# Editing a nanobody against an Enterobacterales cytoplasmic protein

A glutamate on one of the target's helices meets two arginines and a tyrosine from the starting nanobody, beside a strand that the binder's CDR3 loop lies along. The target is a cytoplasmic protein from Enterobacterales, possibly just one domain of it. Every structure and outcome here is a computed prediction, not a laboratory measurement.

Target: MTTHNTVPEYYNLESVYDERINPLMQQIIAICREHYMPMVASFAYENCEEKGHCYCTTALTFEGRHIKEFAEATSVIRGDPLFSAFTVMAGVKGQ

Starting nanobody: DVQLQASGGGSVQAGGSLRLSCVASQNIDLDNDVGWYRQVPGSQRERVALILRGRTYYAGSVEGRFTISRDNAKNSIYLQMNNLKPEDSAVYYCRAFYLAFYWGQGTQVTVSS

Predicted starting complex, target first:
């Protein structure tokens, strides 16, 4: 096992996600859909100086099993202008 | 779960144009990446165009010549390729996200000098 004390800020792990994570995610999604299990998962697979972070976010919800916190987290990650502005305002007000 | 069908490839003279289309079987997740990639046999797949949260990004080798776009009403992603060069010859693949990433089956583009 190799331990790294510092890692580069900029990276591109798109191929790692596609080749190793994505197949596992497809299996996880299938199980969660079969059992109506809400979930959220997000992977920051790239950080590029020009475009910033690339996230892929999977969110499953089902009628009768809505998880408020999952919806709010998803909105923050996706950069929803209304929710993002609300989140920033709440942080400023709570200072 | 999502099926992507890529089309529009073919043979064209250098300096010509082609428009690739990729049709999704379901609504594509607007908050995640959609893109076009290409691969020459024996090489790794190259990302040539990307839509990420409403912004477009291009590989340096195609910038100014290629344009990625999407039509959400038709569940489609497009790649307009202008001023084509022999170096653009490759199999082109679309990639889109709906809960997970999915790939199209590829469409061959051949540019002759």
């Amino acid at each position: 096992m190799t331990t790294h004390n510092t890692v580069p800020e900029y990276y591109n792990l798109e191929s790692v996600y596609d080749e190793r994570i994505n197949p596992l995610m497809q299996q996880i999604i299938a199980i969660c859909r079969e059992h109506y299990m809400p979930m959220v998962a997000s992977f920051a697979y790239e950080n590029c100086e020009e475009k910033g972070h690339c996230y892929c976010t999977t969110a499953l919800t089902f009628e009768g099993r809505h998880i408020k916190e999952f919806a709010e987290a998803t909105s923050v990650i996706r950069g929803d202008p209304l929710f993002s502005a609300f989140t920033v305002m709440a942080g400023v007000k709570g200072q | 779960d999502v099926q992507l069908q890529a089309s529009g490839g073919g043979s064209v003279q250098a300096g010509g144009s082609l428009r690739l289309s990729c049709v999704a079987s379901q609504n594509i997740d607007l908050d995640n990446d959609v893109g076009w990639y290409r691969q020459v046999p024996g090489s790794q797949r190259e990302r040539v165009a990307l839509i990420l949260r409403g912004r477009t990004y291009y590989a340096g080798s195609v910038e100014g010549r290629f344009t990625i776009s999407r039509d959400n009403a038709k569940n489609s992603i497009y790649l307009q390729m202008n001023n084509l060069k022999p170096e653009d010859s490759a199999v082109y693949y679309c990639r889109a996200f709906y809960l997970a990433f999915y790939w199209g089956q590829g469409t061959q583009v051949t540019v002759s000098s």

Numbering is sequential along each chain. Edited residues are the binder's, and the residues they contact are the target's. Each trial is compared with the parent, the best design so far.

## Trial 1: L99Y and F101N

In CDR3, Leu99 packs against target Ile29, Thr58 and Leu60, and Phe101 against Tyr17, Tyr45 and Cys56. With L99Y and F101N, predicted affinity worsens, and the parent stays. No reliable pose emerges, perhaps because asparagine cannot replace the ring's nonpolar surface.

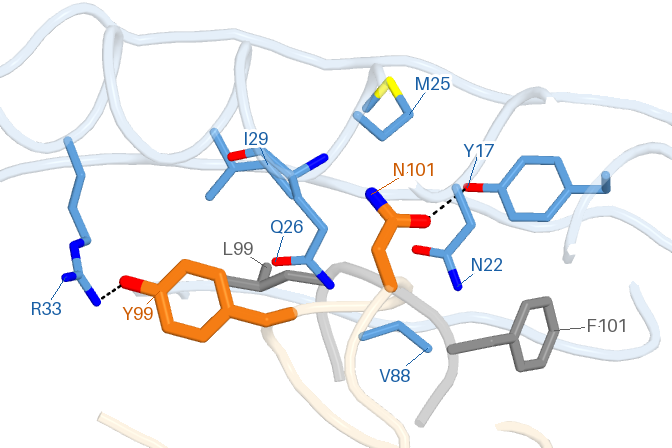
L99Y and F101N near target Tyr17, Asn22 and Ile29, with old side chains gray, new ones orange and target residues blue. Each close-up shows one of several predicted models, with close polar atoms joined by dashes; a bond that most other predictions lack is treated as absent in the text.

## Trial 2: Y57F and F101I

Tyr57 in CDR2 rests on target Lys51, and Phe101 adds a backbone hydrogen bond to Asn22 to its packing. Following these edits, the nanobody is predicted to bind more strongly and becomes the parent. The pose shifts: Phe57 also reaches Glu50, while Ile101 packs on Tyr17, Asp18 and Asn22 and gains a backbone bond to Gln26. Isoleucine may fit this helix better, though neither edit is isolated.

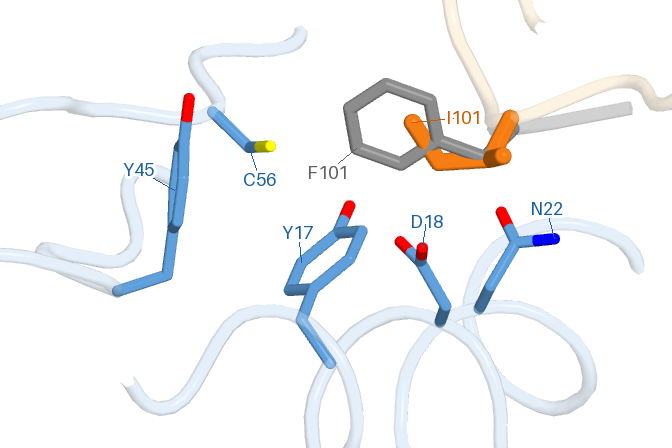
F101I beside target Tyr17, Asp18 and Asn22.

## Trial 3: F97Y and I101L

Phe97 in CDR3 contacts target Cys56 and Thr87, while Ile101 lies against the helix. Once both are replaced, modelled binding is far looser, so the parent stays. The pose becomes uncertain, suggesting that an added hydroxyl, altered branching or both fit poorly.

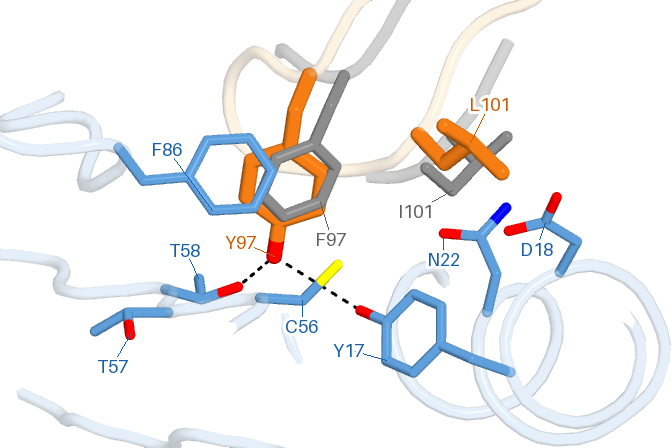
F97Y and I101L near target Tyr17, Asn22 and Cys56.

## Trial 4: L52M and L99Y

Leu52 in CDR2 touches target Lys51; Leu99 contacts Ile29, Thr58, Leu60 and Thr87 through Met89. Predicted affinity is roughly maintained, and neither edit is kept. Met52 adds Cys54, whereas Tyr99 retains only Ile29 and a backbone bond to Thr58. Tyrosine can evidently be accommodated, which casts suspicion on F101N in trial 1, although the parents differ.

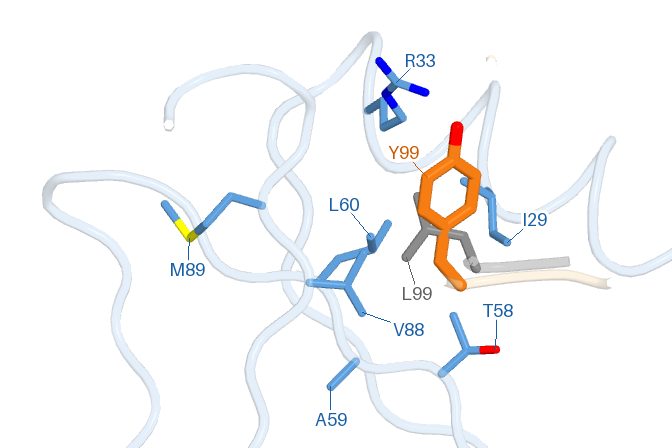
L99Y near target Ile29, Thr58 and Leu60.

## Trial 5: L50D and F97Y

Leu50 in CDR2 grazes target Lys51, and Phe97 sits on Cys56 and Thr87. Following these edits, expected binding is much weaker, with no dependable pose, and the parent stands. F97Y is shared with trial 3, hinting that a hydroxyl is costly against this strand, but it is never tried alone.

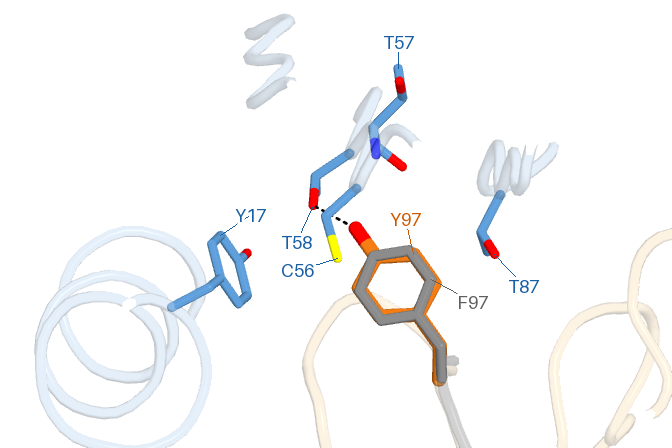
F97Y beside target Cys56, Thr57 and Thr87.

## Trial 6: R53G and Y98H

Arg53 in CDR2 hydrogen-bonds to the backbone of target Arg78, bringing two positive charges together; Tyr98 in CDR3 brushes Thr87. With both edits in place, modelled binding tightens, and they are carried forward. Gly53 just reaches Phe83, and His98 still brushes Thr87. Relief of charge repulsion is a plausible explanation.

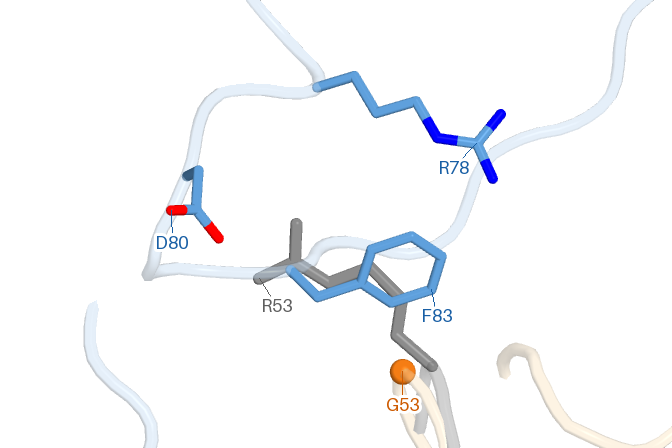
R53G near target Arg78, Asp80 and Phe83.

## Trial 7: L52F and R55Y

In CDR2, Leu52 now contacts target Lys51 and Cys54, while Arg55 has no consistent partner. Predicted affinity falls sharply, leaving the parent in place. No convincing pose forms, and the contacts do not reveal which edit is responsible.

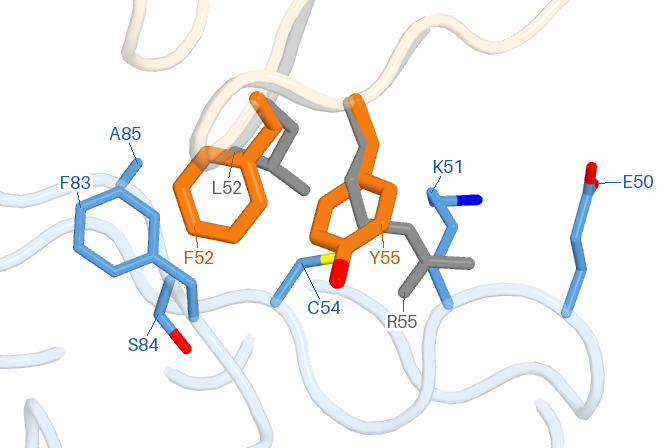
L52F and R55Y laid onto the parent's pose, near target Glu50, Lys51 and Cys54.

## Trial 8: L99I and Y102Q

Leu99 nestles among target Ile29, Thr58, Leu60 and Thr87; Tyr102 in CDR3 skims Gln26. Following these edits, computed binding is far weaker, and both are dropped. The pose is unresolved. Branching next to the backbone might disturb residue 99's hydrogen bond to Thr58, though Y102Q could also matter.

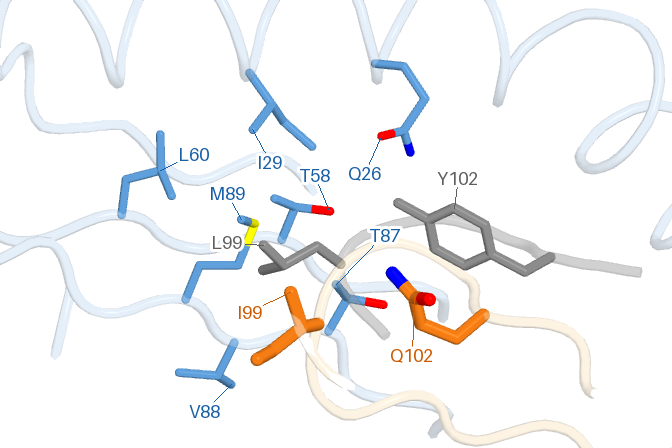
L99I and Y102Q near target Gln26, Thr58 and Leu60.

## Trial 9: N32I and L52Y

Asn32 in CDR1 contacts target Phe83, Ala85 and Phe86, bonding to the last one's backbone; Leu52 touches Lys51 and Cys54. Once edited, the nanobody is expected to bind more tightly and becomes the parent. Ile32 packs on Phe86, a natural nonpolar pairing, while Tyr52 keeps Cys54 and hydrogen-bonds to the backbone of Tyr55. That bond, unavailable to a leucine or phenylalanine side chain, may help secure CDR2.

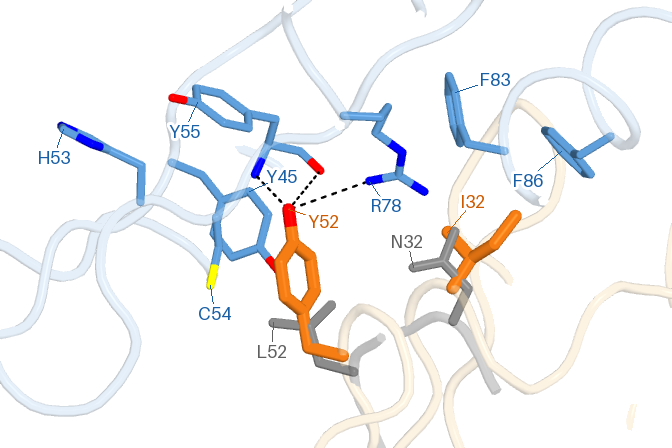
N32I and L52Y near target Cys54, Tyr55 and Phe86.

## Trial 10: Y52W and Y102I

Tyr52 bonds to the backbone of target Tyr55, and Tyr102 lightly touches Gln26. Predicted affinity worsens, so the parent stays. Trp52 packs on Cys54, Ala85 and Phe86 but loses the bond, and Ile102 has no lasting contact. Broader packing seems a poor substitute for the hydroxyl.

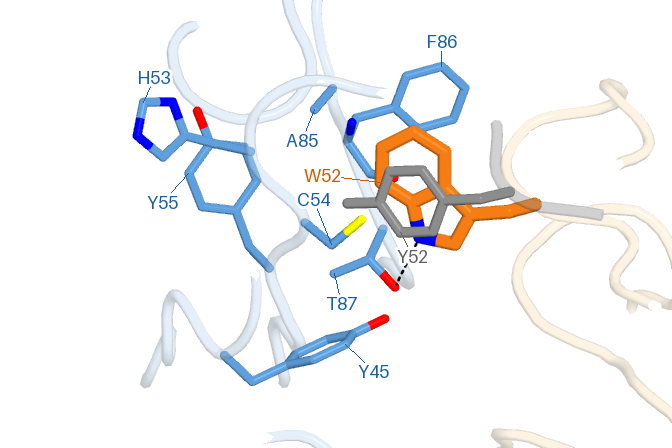
Y52W near target Cys54, Tyr55 and Phe86.

## Trial 11: L50G and I101S

Leu50 leans on target Lys51, and Ile101 on Tyr17, Asp18 and Asn22. Following these edits, predicted binding is much weaker, and the parent is retained. No credible pose remains, probably because both edits strip away nonpolar bulk.

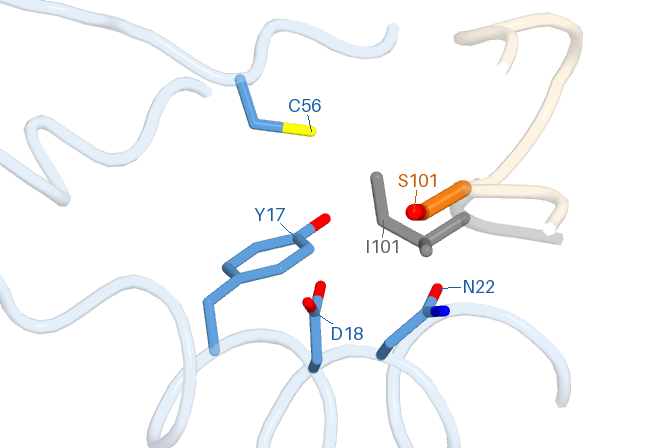
I101S beside target Tyr17, Asp18 and Asn22.

## Trial 12: I32Q and A100N

Ile32 rests on target Phe86, and Ala100 in CDR3 on Gln26. With these replacements, modelled binding loosens, and neither is kept. Asn100 preserves its contact, but Gln32 leaves Phe86 and only grazes Arg78, making the lost packing the likelier cause.

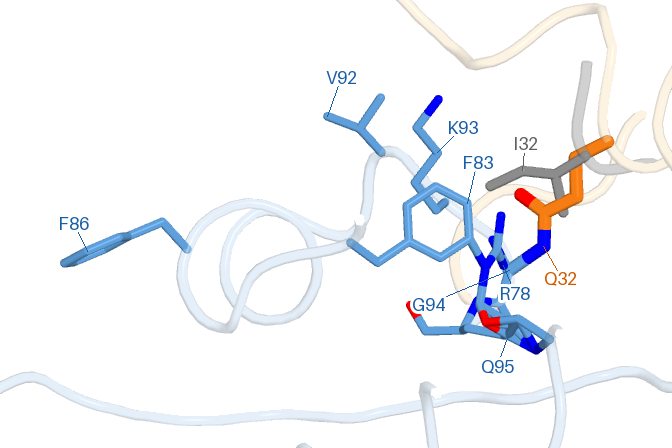
I32Q near target Arg78, Phe83 and Phe86.

## Trial 13: F57L and L99H

Phe57 spans target Glu50 and Lys51; Leu99 packs on Thr58, Leu60 and Ala90. Predicted affinity drops steeply, and the parent stands. Leu57 reaches only Lys51, and His99 keeps just the backbone bond to Thr58. That bond apparently cannot make up for packing lost at both positions.

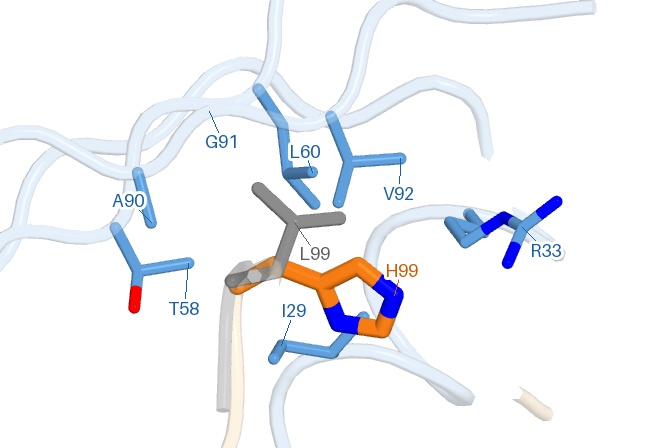
L99H near target Thr58, Leu60 and Ala90.

## Trial 14: D33E and Y52L

Asp33 in CDR1 hydrogen-bonds to target Tyr45, and Tyr52 to the backbone of Tyr55. Following these edits, computed binding is weaker, so the parent stays. Glu33 keeps its bond but approaches the like-charged Glu14. Leu52 packs on Lys51, Cys54 and Ala85 without bonding to Tyr55, echoing trial 10. Either change could be costly.

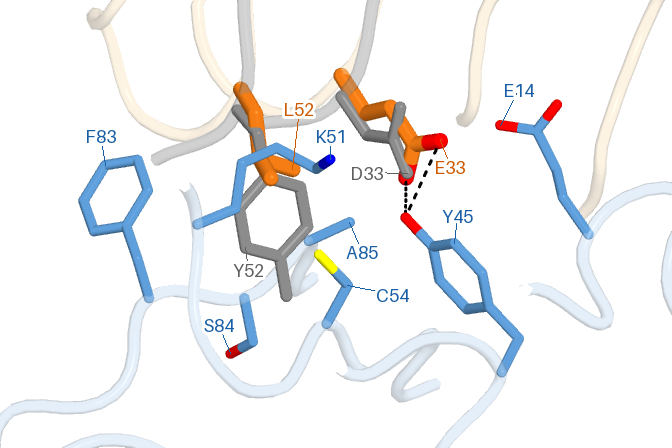
D33E and Y52L near target Glu14, Tyr45 and Cys54.

## Trial 15: D29L and R95W

Asp29 in CDR1 now has no regular partner, whereas Arg95 in CDR3 forms salt bridges with target Glu14 and Asp18. Once both are replaced, expected binding is far looser, and the edits are dropped. No trustworthy pose appears, most likely because tryptophan cannot balance those carboxylates.

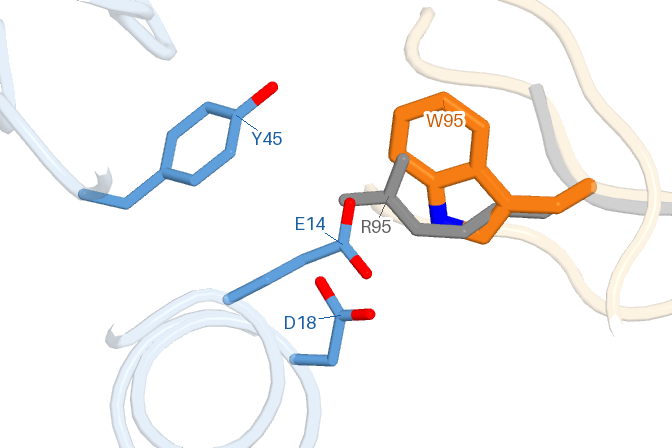
R95W laid onto the parent's pose, near target Glu14, Asp18 and Tyr45.

## Trial 16: D29M and I101Y

Asp29 lies free of the target, and Ile101 contacts Tyr17, Asp18 and Asn22. Predicted affinity worsens, and the parent stays. Met29 finds no partner; Tyr101 trades Asp18 for Tyr45 and Cys56 and adds hydrogen bonds. However, binder Arg95 stops packing on Glu14 and binder Ala100 on Gln26, so the ring may unseat its neighbours.

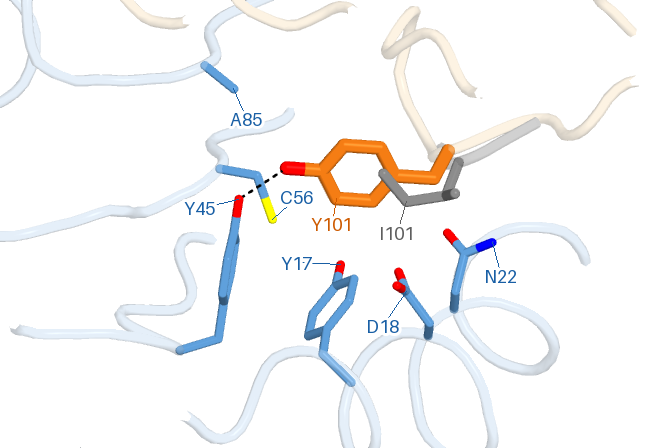
I101Y near target Tyr17, Asn22, Tyr45 and Cys56.

## The resulting design

The best design comes from trial 9 and carries N32I, L52Y, R53G, Y57F, Y98H and F101I. Its interface is confidently modelled, and its predicted binding is far better than the starting nanobody's.

Final nanobody: DVQLQASGGGSVQAGGSLRLSCVASQNIDLDIDVGWYRQVPGSQRERVALIYGGRTFYAGSVEGRFTISRDNAKNSIYLQMNNLKPEDSAVYYCRAFHLAIYWGQGTQVTVSS

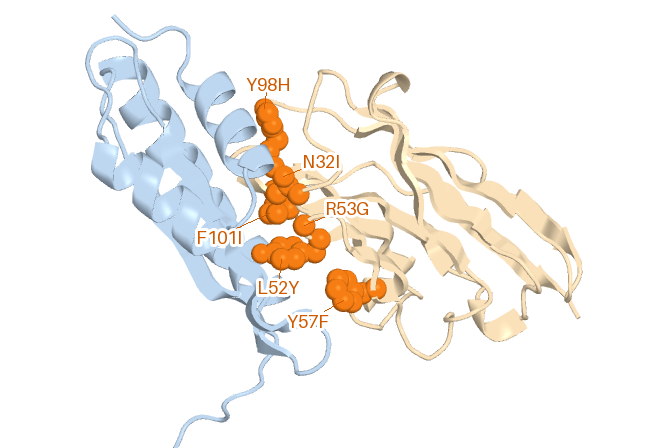
The final complex, with the target pale blue, the binder pale orange and side chains that differ from the start as orange spheres.

## What this target wants

The predictions favor positive charge at the target's acidic patch: binder Arg95 against Glu14 and Asp18, supported by framework Arg47 and Tyr37, neither of which was varied. In CDR3, they favor nonpolar side chains, with Phe97 on target Cys56, Leu99 against Thr58 and Leu60, and Ile101 on the helix bearing Tyr17.

In CDR2, they prefer Tyr52 bonding to the backbone of target Tyr55, with Leu50 and Phe57 covering Lys51. In CDR1, they prefer Ile32 on target Phe86 and Asp33 bonding to Tyr45.

They discourage positive charge at binder position 53, small polar residues at 101, a hydroxyl at 97, and losing Leu50 or Arg95. Because the edits all came in pairs, each preference remains an inference.